Biochemist: The target is the hypervirulence associated protein TUDOR domain-containing protein, or possibly one domain of it.

Its sequence is: MSAKFGKGSKVEWDWGNGTGTGKVAESFTSDVTRTIKGKEIKRKASDDEPAYLIEQEDGDRVLKSHSELRKAS

The starting design, a 73-residue minibinder, is: SGGGKMNFKSDSELESAAKKAAPEATDKVANQFFVEAKRRKNPEVLRKIIEYFDASQPQVAKAAERELKRLES

Predicted starting complex, target first:
Amino acid sequence: MSAKFGKGSKVEWDWGNGTGTGKVAESFTSDVTRTIKGKEIKRKASDDEPAYLIEQEDGDRVLKSHSELRKAS
Amino acid sequence: SGGGKMNFKSDSELESAAKKAAPEATDKVANQFFVEAKRRKNPEVLRKIIEYFDASQPQVAKAAERELKRLES
Repeated sequence: MSAKFGKGSKVEWDWGNGTGTGKVAESFTSDVTRTIKGKEIKRKASDDEPAYLIEQEDGDRVLKSHSELRKAS
Repeated sequence: SGGGKMNFKSDSELESAAKKAAPEATDKVANQFFVEAKRRKNPEVLRKIIEYFDASQPQVAKAAERELKRLES
């Protein structure tokens, strides 16, 4: 089981042909729903595969699974 | 053309599927919808992709917004 990212950790992930970055605002070890931009956004989570609410520099928020993330340098 | 692309018979079916997928979509899923929307070169489809994924996968929505601007410039 990989170590969880703590609140404040800088993380990054690959998507399509780009890279996203942000900071962990919350972590979850059970399924999570958050209202983001007026919509309910859902992510499955467990002790083995936690989910995180990530806050990006521009104020956007995104839910990501542990396996999607790596620590930013 | 061929391969493992999405096989929707109309833009409306693509939009409906994207709307249904968006709350739980990973960036990979959201990107698949964006790539198909980009292939169709239809600004209305791209606007829907932006709308549906802006909350769950904001980077994919931003990529779709950039493509929309190309089509309209």

What is the site like?

Structural biologist: It is mostly strands. The target offers aromatic Trp13 and Trp15 and aliphatic Ile36, Ile41 and Val62, among charged residues such as Lys37, Lys39, Asp58, Asp60 and Lys64. Every structure and binding outcome I describe is computed, and none is measured.

Biochemist: How does the binder fare with Glu24→Lys + Gln59→Thr?

Structural biologist: Glu24, in a loop, lies against target Lys42 and makes a backbone hydrogen bond to target Arg43, while Gln59, in helix 4, rests on target Trp15. Predicted binding is reduced. No reliable bound arrangement emerges, so I cannot say which mutation is responsible. The starting design remains the running best.

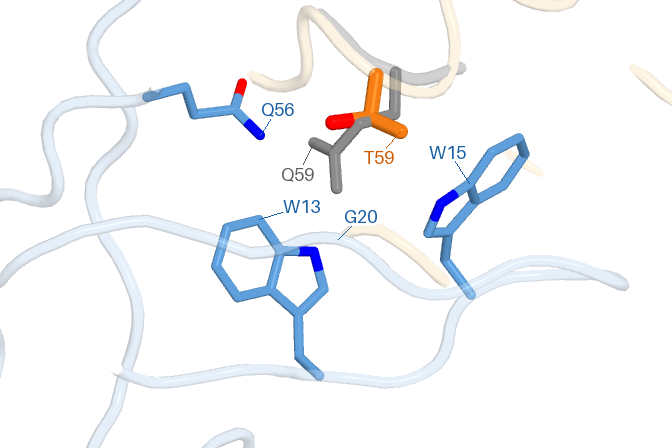
Gln59→Thr is shown near target Trp13, Trp15 and Gln56, with the old side chain gray, the new one orange and target residues blue. Dashes in these pictures mark polar contacts in a single prediction; only those that persist from model to model count as bonds in the text.

Biochemist: What about Gln59→Asn alone?

Structural biologist: That shortens the side chain on target Trp15 by one carbon, and it is predicted to be advantageous. Asn59 stays against the ring and adds a hydrogen bond to target Gln56, probably because the shorter amide is better placed. This candidate becomes the running best.

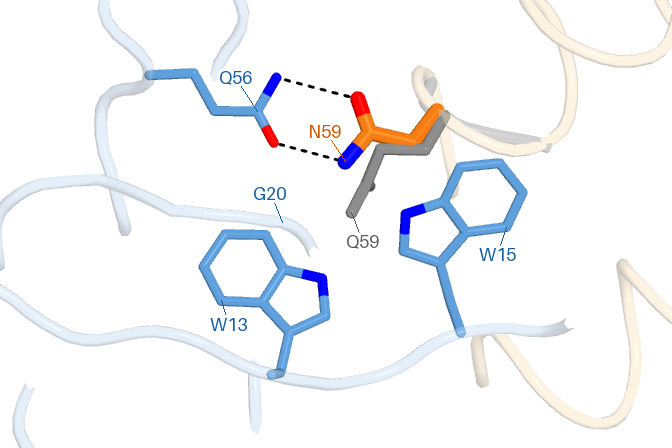
Gln59→Asn is shown with target Trp13, Trp15, Gly20 and Gln56.

Biochemist: And adding Thr26→Asp + Lys62→His to that?

Structural biologist: Loop residue Thr26 grazes target Arg43 and Glu68, and Lys62, in helix 4, forms salt bridges with target Asp58 and Asp60. Predicted binding is essentially unchanged, so neither mutation is kept. Asp26 sits near the like charge of target Glu68, His62 hydrogen-bonds to target Asp60, and binder Asn31 meets target Gly16. The new contacts may offset the poorer charge pairing.

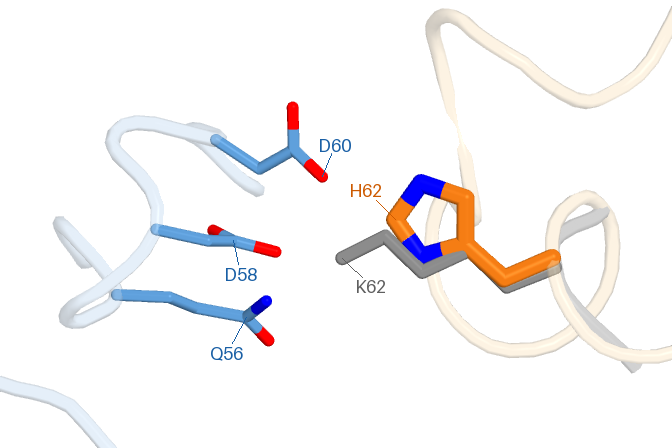
Lys62→His is shown with target Gln56, Asp58 and Asp60.

Biochemist: What does Ser56→Tyr + Gln57→Leu do?

Structural biologist: Ser56, in helix 3, touches target Ile41, and Gln57, in the following loop, hydrogen-bonds to target Lys64. This candidate is far less likely to bind, by the model. Tyr56 reaches target Lys39 and Ile41, but Leu57 cannot make the side-chain bond. Binder Pro23 also loses its backbone bond to target Lys42, and binder Ala55 leaves target Ile41, suggesting that the added bulk shifts the interface.

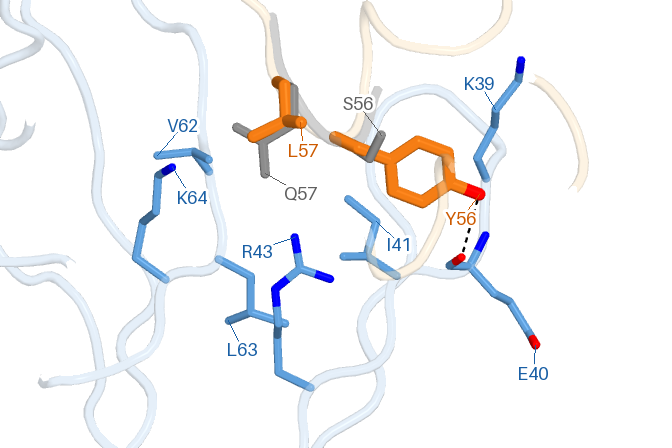
Ser56→Tyr + Gln57→Leu is shown with target Lys39, Ile41 and Lys64.

Biochemist: How about Pro23→Leu + Ser56→Phe?

Structural biologist: Pro23, in a loop, pairs its backbone with that of target Lys42, and Ser56 sits on target Ile41. Predicted affinity is lower. Leu23 loses that pairing, while Phe56 spreads over target Lys39, Glu40 and Ile41. Binder Ala55 again loses target Ile41, so a ring at 56 may crowd it, though neither candidate isolates that mutation.

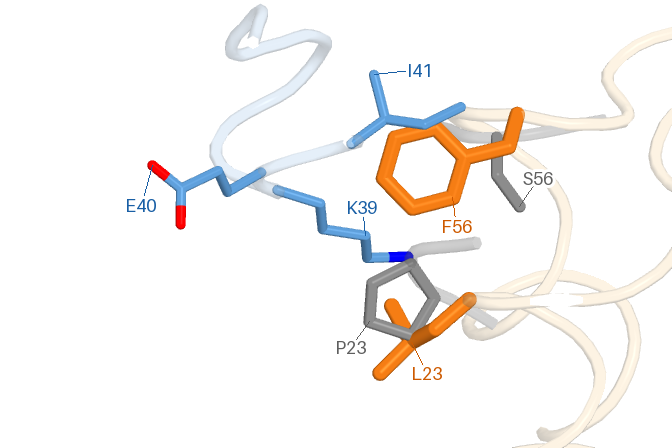
Pro23→Leu + Ser56→Phe is shown with target Lys39, Glu40 and Ile41.

Biochemist: What happens with Asp54→Ala?

Structural biologist: Asp54, in helix 3, engages target Lys37 through packing, a salt bridge and a backbone hydrogen bond. The mutation is predicted to be tolerated, but is not carried forward. Ala54 keeps only the backbone bond, and binder Glu51 loses its own to target Lys39. The salt bridge seems dispensable, as solvent-exposed ones often are.

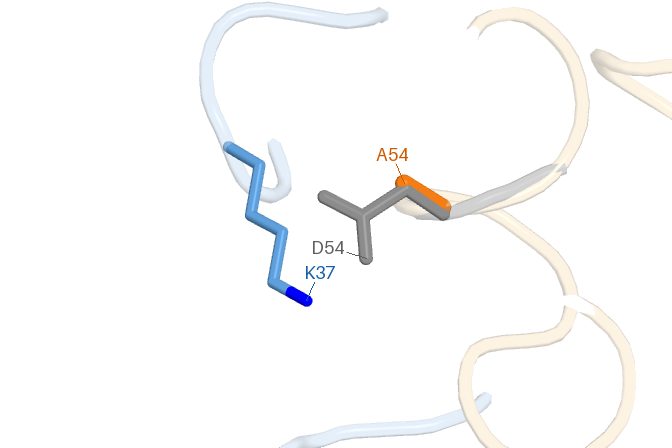
Asp54→Ala is shown beside target Lys37.

Biochemist: And Thr26→Glu + Asp27→Tyr?

Structural biologist: Thr26 only brushes target Arg43 and Glu68. Asp27, in helix 2, lies against target Trp15 and forms a salt bridge with target Lys64, close to the negative charge of that same Glu68. The pair is predicted to be severely damaging, and no convincing complex forms. Losing the salt bridge is a plausible cause, but the two mutations are confounded.

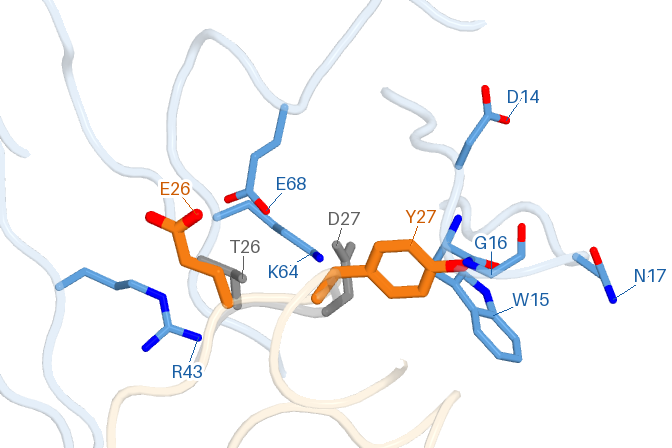
Thr26→Glu + Asp27→Tyr is overlaid on the earlier design's pose, near target Trp15, Arg43, Lys64 and Glu68.

Biochemist: What about Asp27→Leu by itself?

Structural biologist: This swaps the carboxylate beside target Trp15 and Lys64 for a similarly branched hydrocarbon. Predicted binding is greatly reduced, with no dependable placement of the binder. Leucine could in principle pack against tryptophan, so I infer that this position needs polar chemistry.

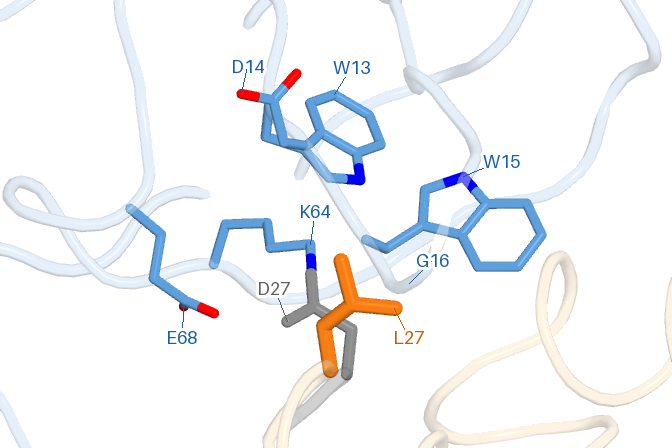
Asp27→Leu is overlaid on the earlier design's pose, near target Trp13, Trp15, Lys64 and Glu68.

Biochemist: And Asp27→Pro?

Structural biologist: The same contacts with target Trp15 and Lys64 are involved. Predicted affinity is much lower, and the binder's position is again uncertain. Proline cannot pair with the lysine's charge, and it may also alter the backbone of helix 2.

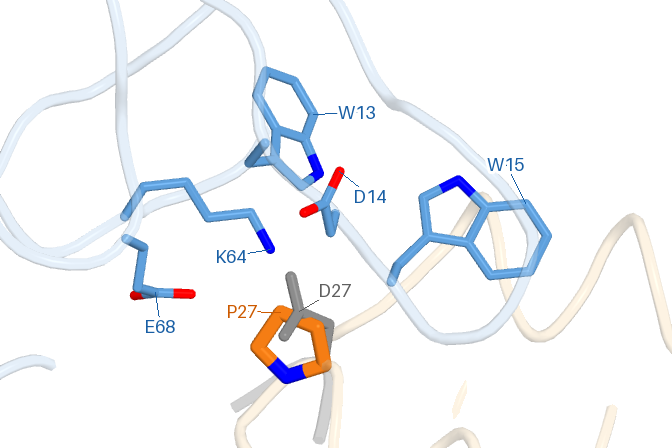
Asp27→Pro is shown with target Trp13, Trp15, Lys64 and Glu68.

Biochemist: What comes of Glu24→Met?

Structural biologist: In the running best, Glu24 makes only glancing contact with target Lys42 and Arg43. Predicted binding is about the same, so glutamate stays. Met24 lies along target Lys42 and Lys44 and makes a backbone hydrogen bond to target Arg43, but extra contact here apparently adds little.

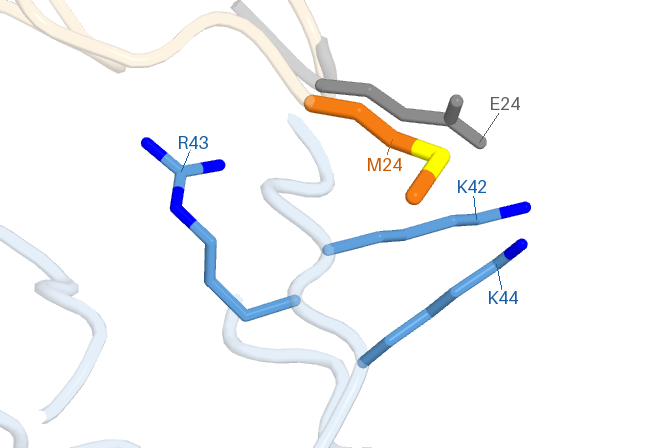
Glu24→Met is shown with target Lys42, Arg43 and Lys44.

Biochemist: How does Asn59→Pro compare?

Structural biologist: Asn59 rests on target Trp15 and hydrogen-bonds to target Gln56. With proline, the design is much less likely to bind, by the model. Pro59 still touches the tryptophan, but the hydrogen bond is gone. That loss may contribute, as may proline's constraint on the backbone of helix 4.

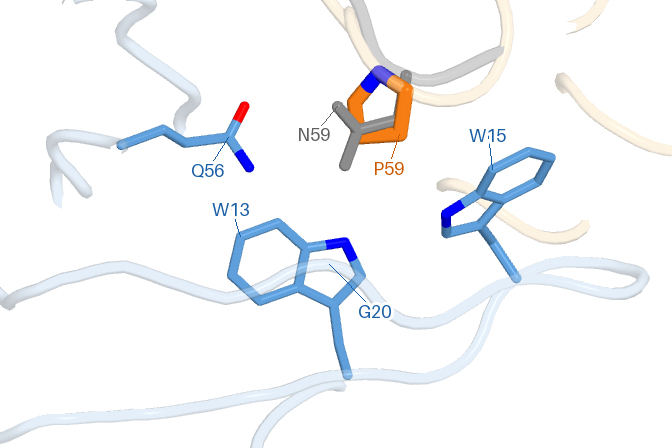
Asn59→Pro is shown with target Trp13, Trp15, Gly20 and Gln56.

Biochemist: What about Asp54→Tyr?

Structural biologist: This replaces the aspartate paired with target Lys37, and it is predicted to be damaging. Tyr54 keeps the packing and backbone bond there, while the salt bridge disappears, along with the bond from binder Glu51 to target Lys39. Alanine loses those too without a penalty, so the ring's bulk is the likelier problem.

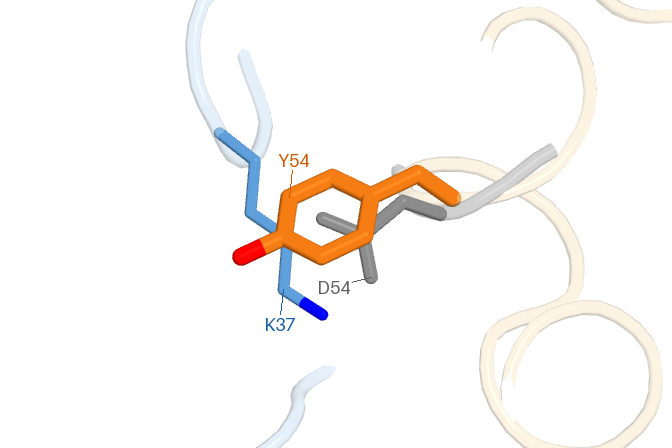
Asp54→Tyr is shown beside target Lys37.

Biochemist: And Asp54→Lys + Asn59→Glu?

Structural biologist: Asp54 pairs with target Lys37, and Asn59 contacts target Trp15 and Gln56. Predicted affinity is far lower. Lys54 retains only its backbone bond, although Glu59 hydrogen-bonds to target Trp13, Trp15 and Gln56. Repulsion between lysines, or the cost of stripping water from the glutamate, could outweigh those bonds; the pair cannot tell us which.

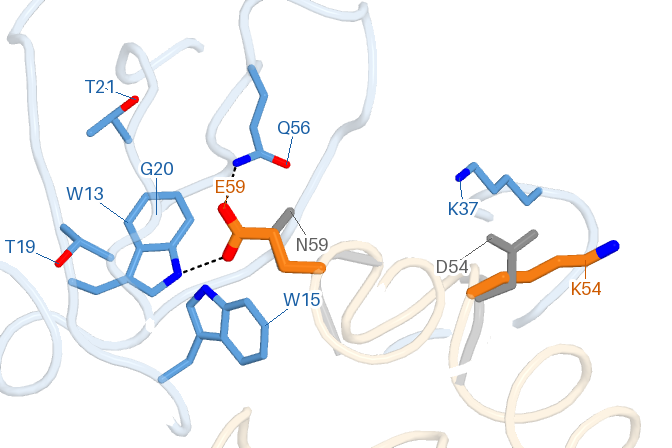
Asp54→Lys + Asn59→Glu is shown with target Trp13, Trp15, Lys37 and Gln56.

Biochemist: What does Tyr52→Asp do?

Structural biologist: Tyr52, in helix 3, just skims target Lys39. The mutation is predicted to be tolerated, and the running best stands. Asp52 is equally peripheral, which probably explains why such different chemistry matters so little.

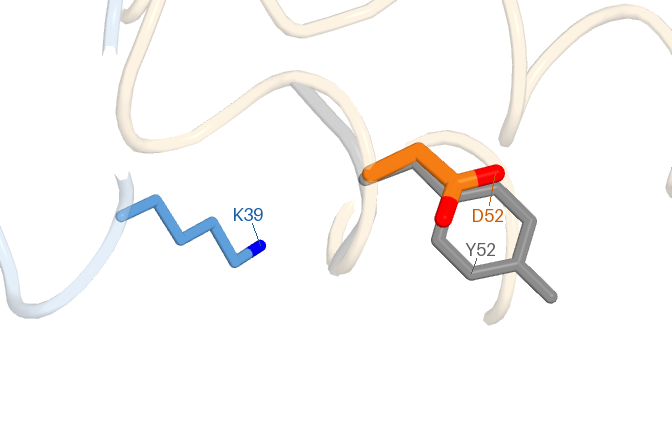
Tyr52→Asp is shown beside target Lys39.

Biochemist: How about Ala55→Gly + Gln57→Asn?

Structural biologist: Ala55, in helix 3, nestles against target Ile36, Lys39 and Ile41, and Gln57 hydrogen-bonds to target Lys64. Predicted binding is greatly improved, and both mutations join Asn59 in the running best.

Neither new residue makes much contact, and binder Asp54 loses its backbone bond to target Lys37. The gains lie elsewhere. Binder Pro23 makes a backbone bond to target Arg43, and binder Thr26 settles against target Glu68. Binder Asp27 gains a hydrogen bond to target Trp13 and is no longer close to the charge of target Glu68. Smaller side chains may let the whole binder seat better, though neither mutation can be credited alone.

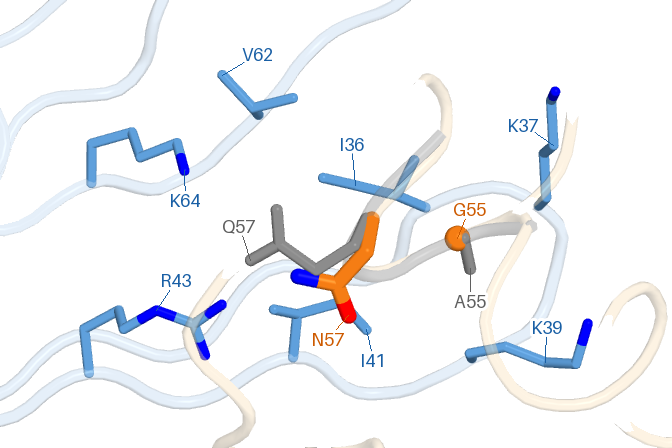
Ala55→Gly + Gln57→Asn is shown with target Ile36, Lys39, Ile41, Arg43 and Lys64.

Biochemist: From there, what about Pro58→Lys + Arg66→Ile?

Structural biologist: Both sit in helix 4, where Pro58 presses on target Asp60 and Val62, and Arg66 hardly reaches target Trp15. Together they are predicted to be highly damaging, leaving no trustworthy complex to inspect. I suspect the loss of proline's compact fit, but its effect is not isolated.

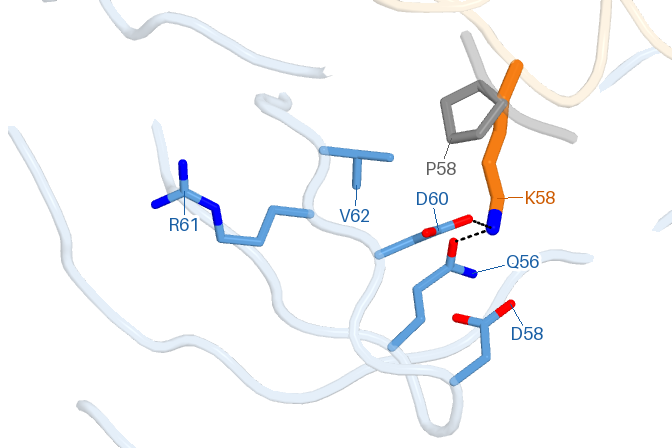
Pro58→Lys is shown with target Asp58, Asp60 and Val62.

Biochemist: And Asp27→Asn?

Structural biologist: Asp27 now hydrogen-bonds to target Trp13, lies on target Trp15 and pairs with target Lys64. Predicted binding is sharply reduced, and the binder finds no clear seat. Asparagine preserves the size and much of the polarity, so this is the best evidence that the negative charge itself matters.

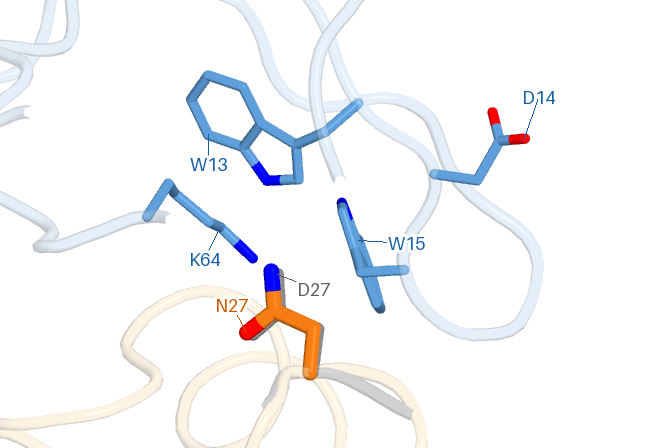
Asp27→Asn is overlaid on the earlier design's pose, near target Trp13, Trp15 and Lys64.

Biochemist: What happens with Leu14→Met?

Structural biologist: Leu14, in helix 1, has no consistent contact with the target. Predicted binding is effectively unchanged, and leucine stays. Met14 has none either, as one might expect of a conservative swap away from the interface.

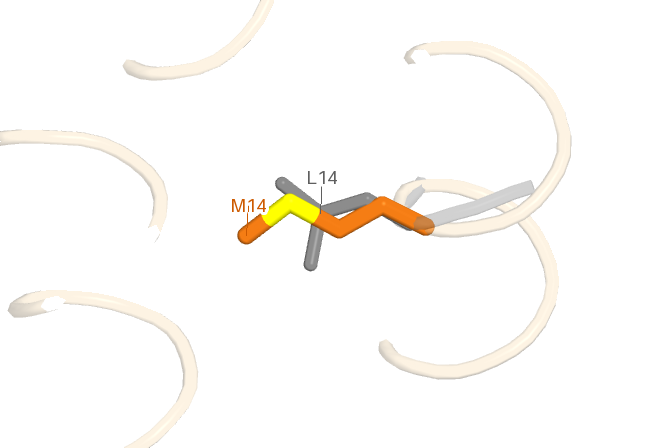
Leu14→Met is shown with no target residue near enough to draw.

Biochemist: And Ala63→Glu?

Structural biologist: Ala63, in helix 4, touches target Trp15. Glutamate is predicted to be tolerated, but is not adopted. Glu63 keeps that contact, perhaps through its methylene groups while the charge stays in water.

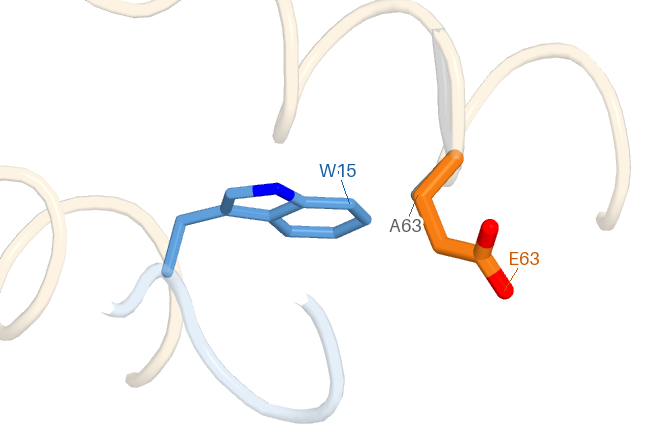
Ala63→Glu is shown beside target Trp15.

Biochemist: Which design is best overall?

Structural biologist: The one carrying Ala55→Gly + Gln57→Asn + Gln59→Asn. Its predicted binding is much improved over the start, and its interface is modelled with confidence.

Its sequence is: SGGGKMNFKSDSELESAAKKAAPEATDKVANQFFVEAKRRKNPEVLRKIIEYFDGSNPNVAKAAERELKRLES

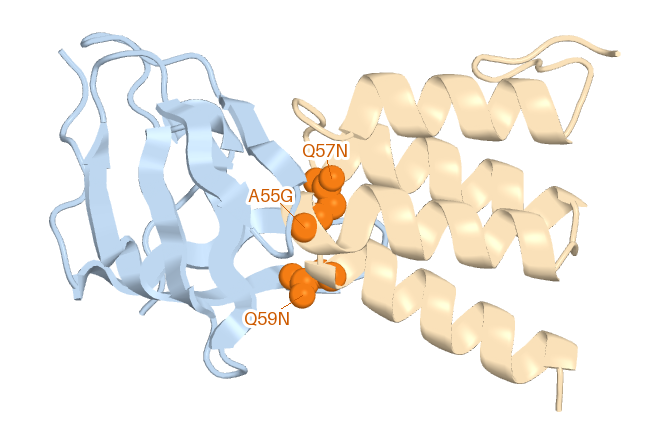
The whole final complex is shown with the target pale blue, the binder pale orange and the side chains that differ from the start as orange spheres.

Biochemist: So what does this target want from a binder?

Structural biologist: Above all, the predictions favor aspartate at binder position 27, meeting target Trp13, Trp15 and Lys64. They also favor a short neutral amide at 59, between target Trp15 and Gln56, and the small pairing of Gly55 with Asn57.

Around these, binder Val60 and Ala63 cover target Trp15, binder Pro58 fits against target Asp60 and Val62, and binder Lys62 pairs with target Asp58 and Asp60. The binder loop at Pro23 and Ala25 makes backbone bonds with target Lys42 and Arg43. Binder positions 14, 24, 52 and 63 each accept a substitution, and 54 accepts alanine.

The predictions argue against removing the charge at 27, or placing proline at 59 or tyrosine at 54. Less certainly, because the evidence comes from paired mutations, they disfavor aromatic rings at 56 and replacing Pro23 or Pro58. Extra contacts at a mutated residue are a poor guide here, and how the whole binder sits appears to matter more.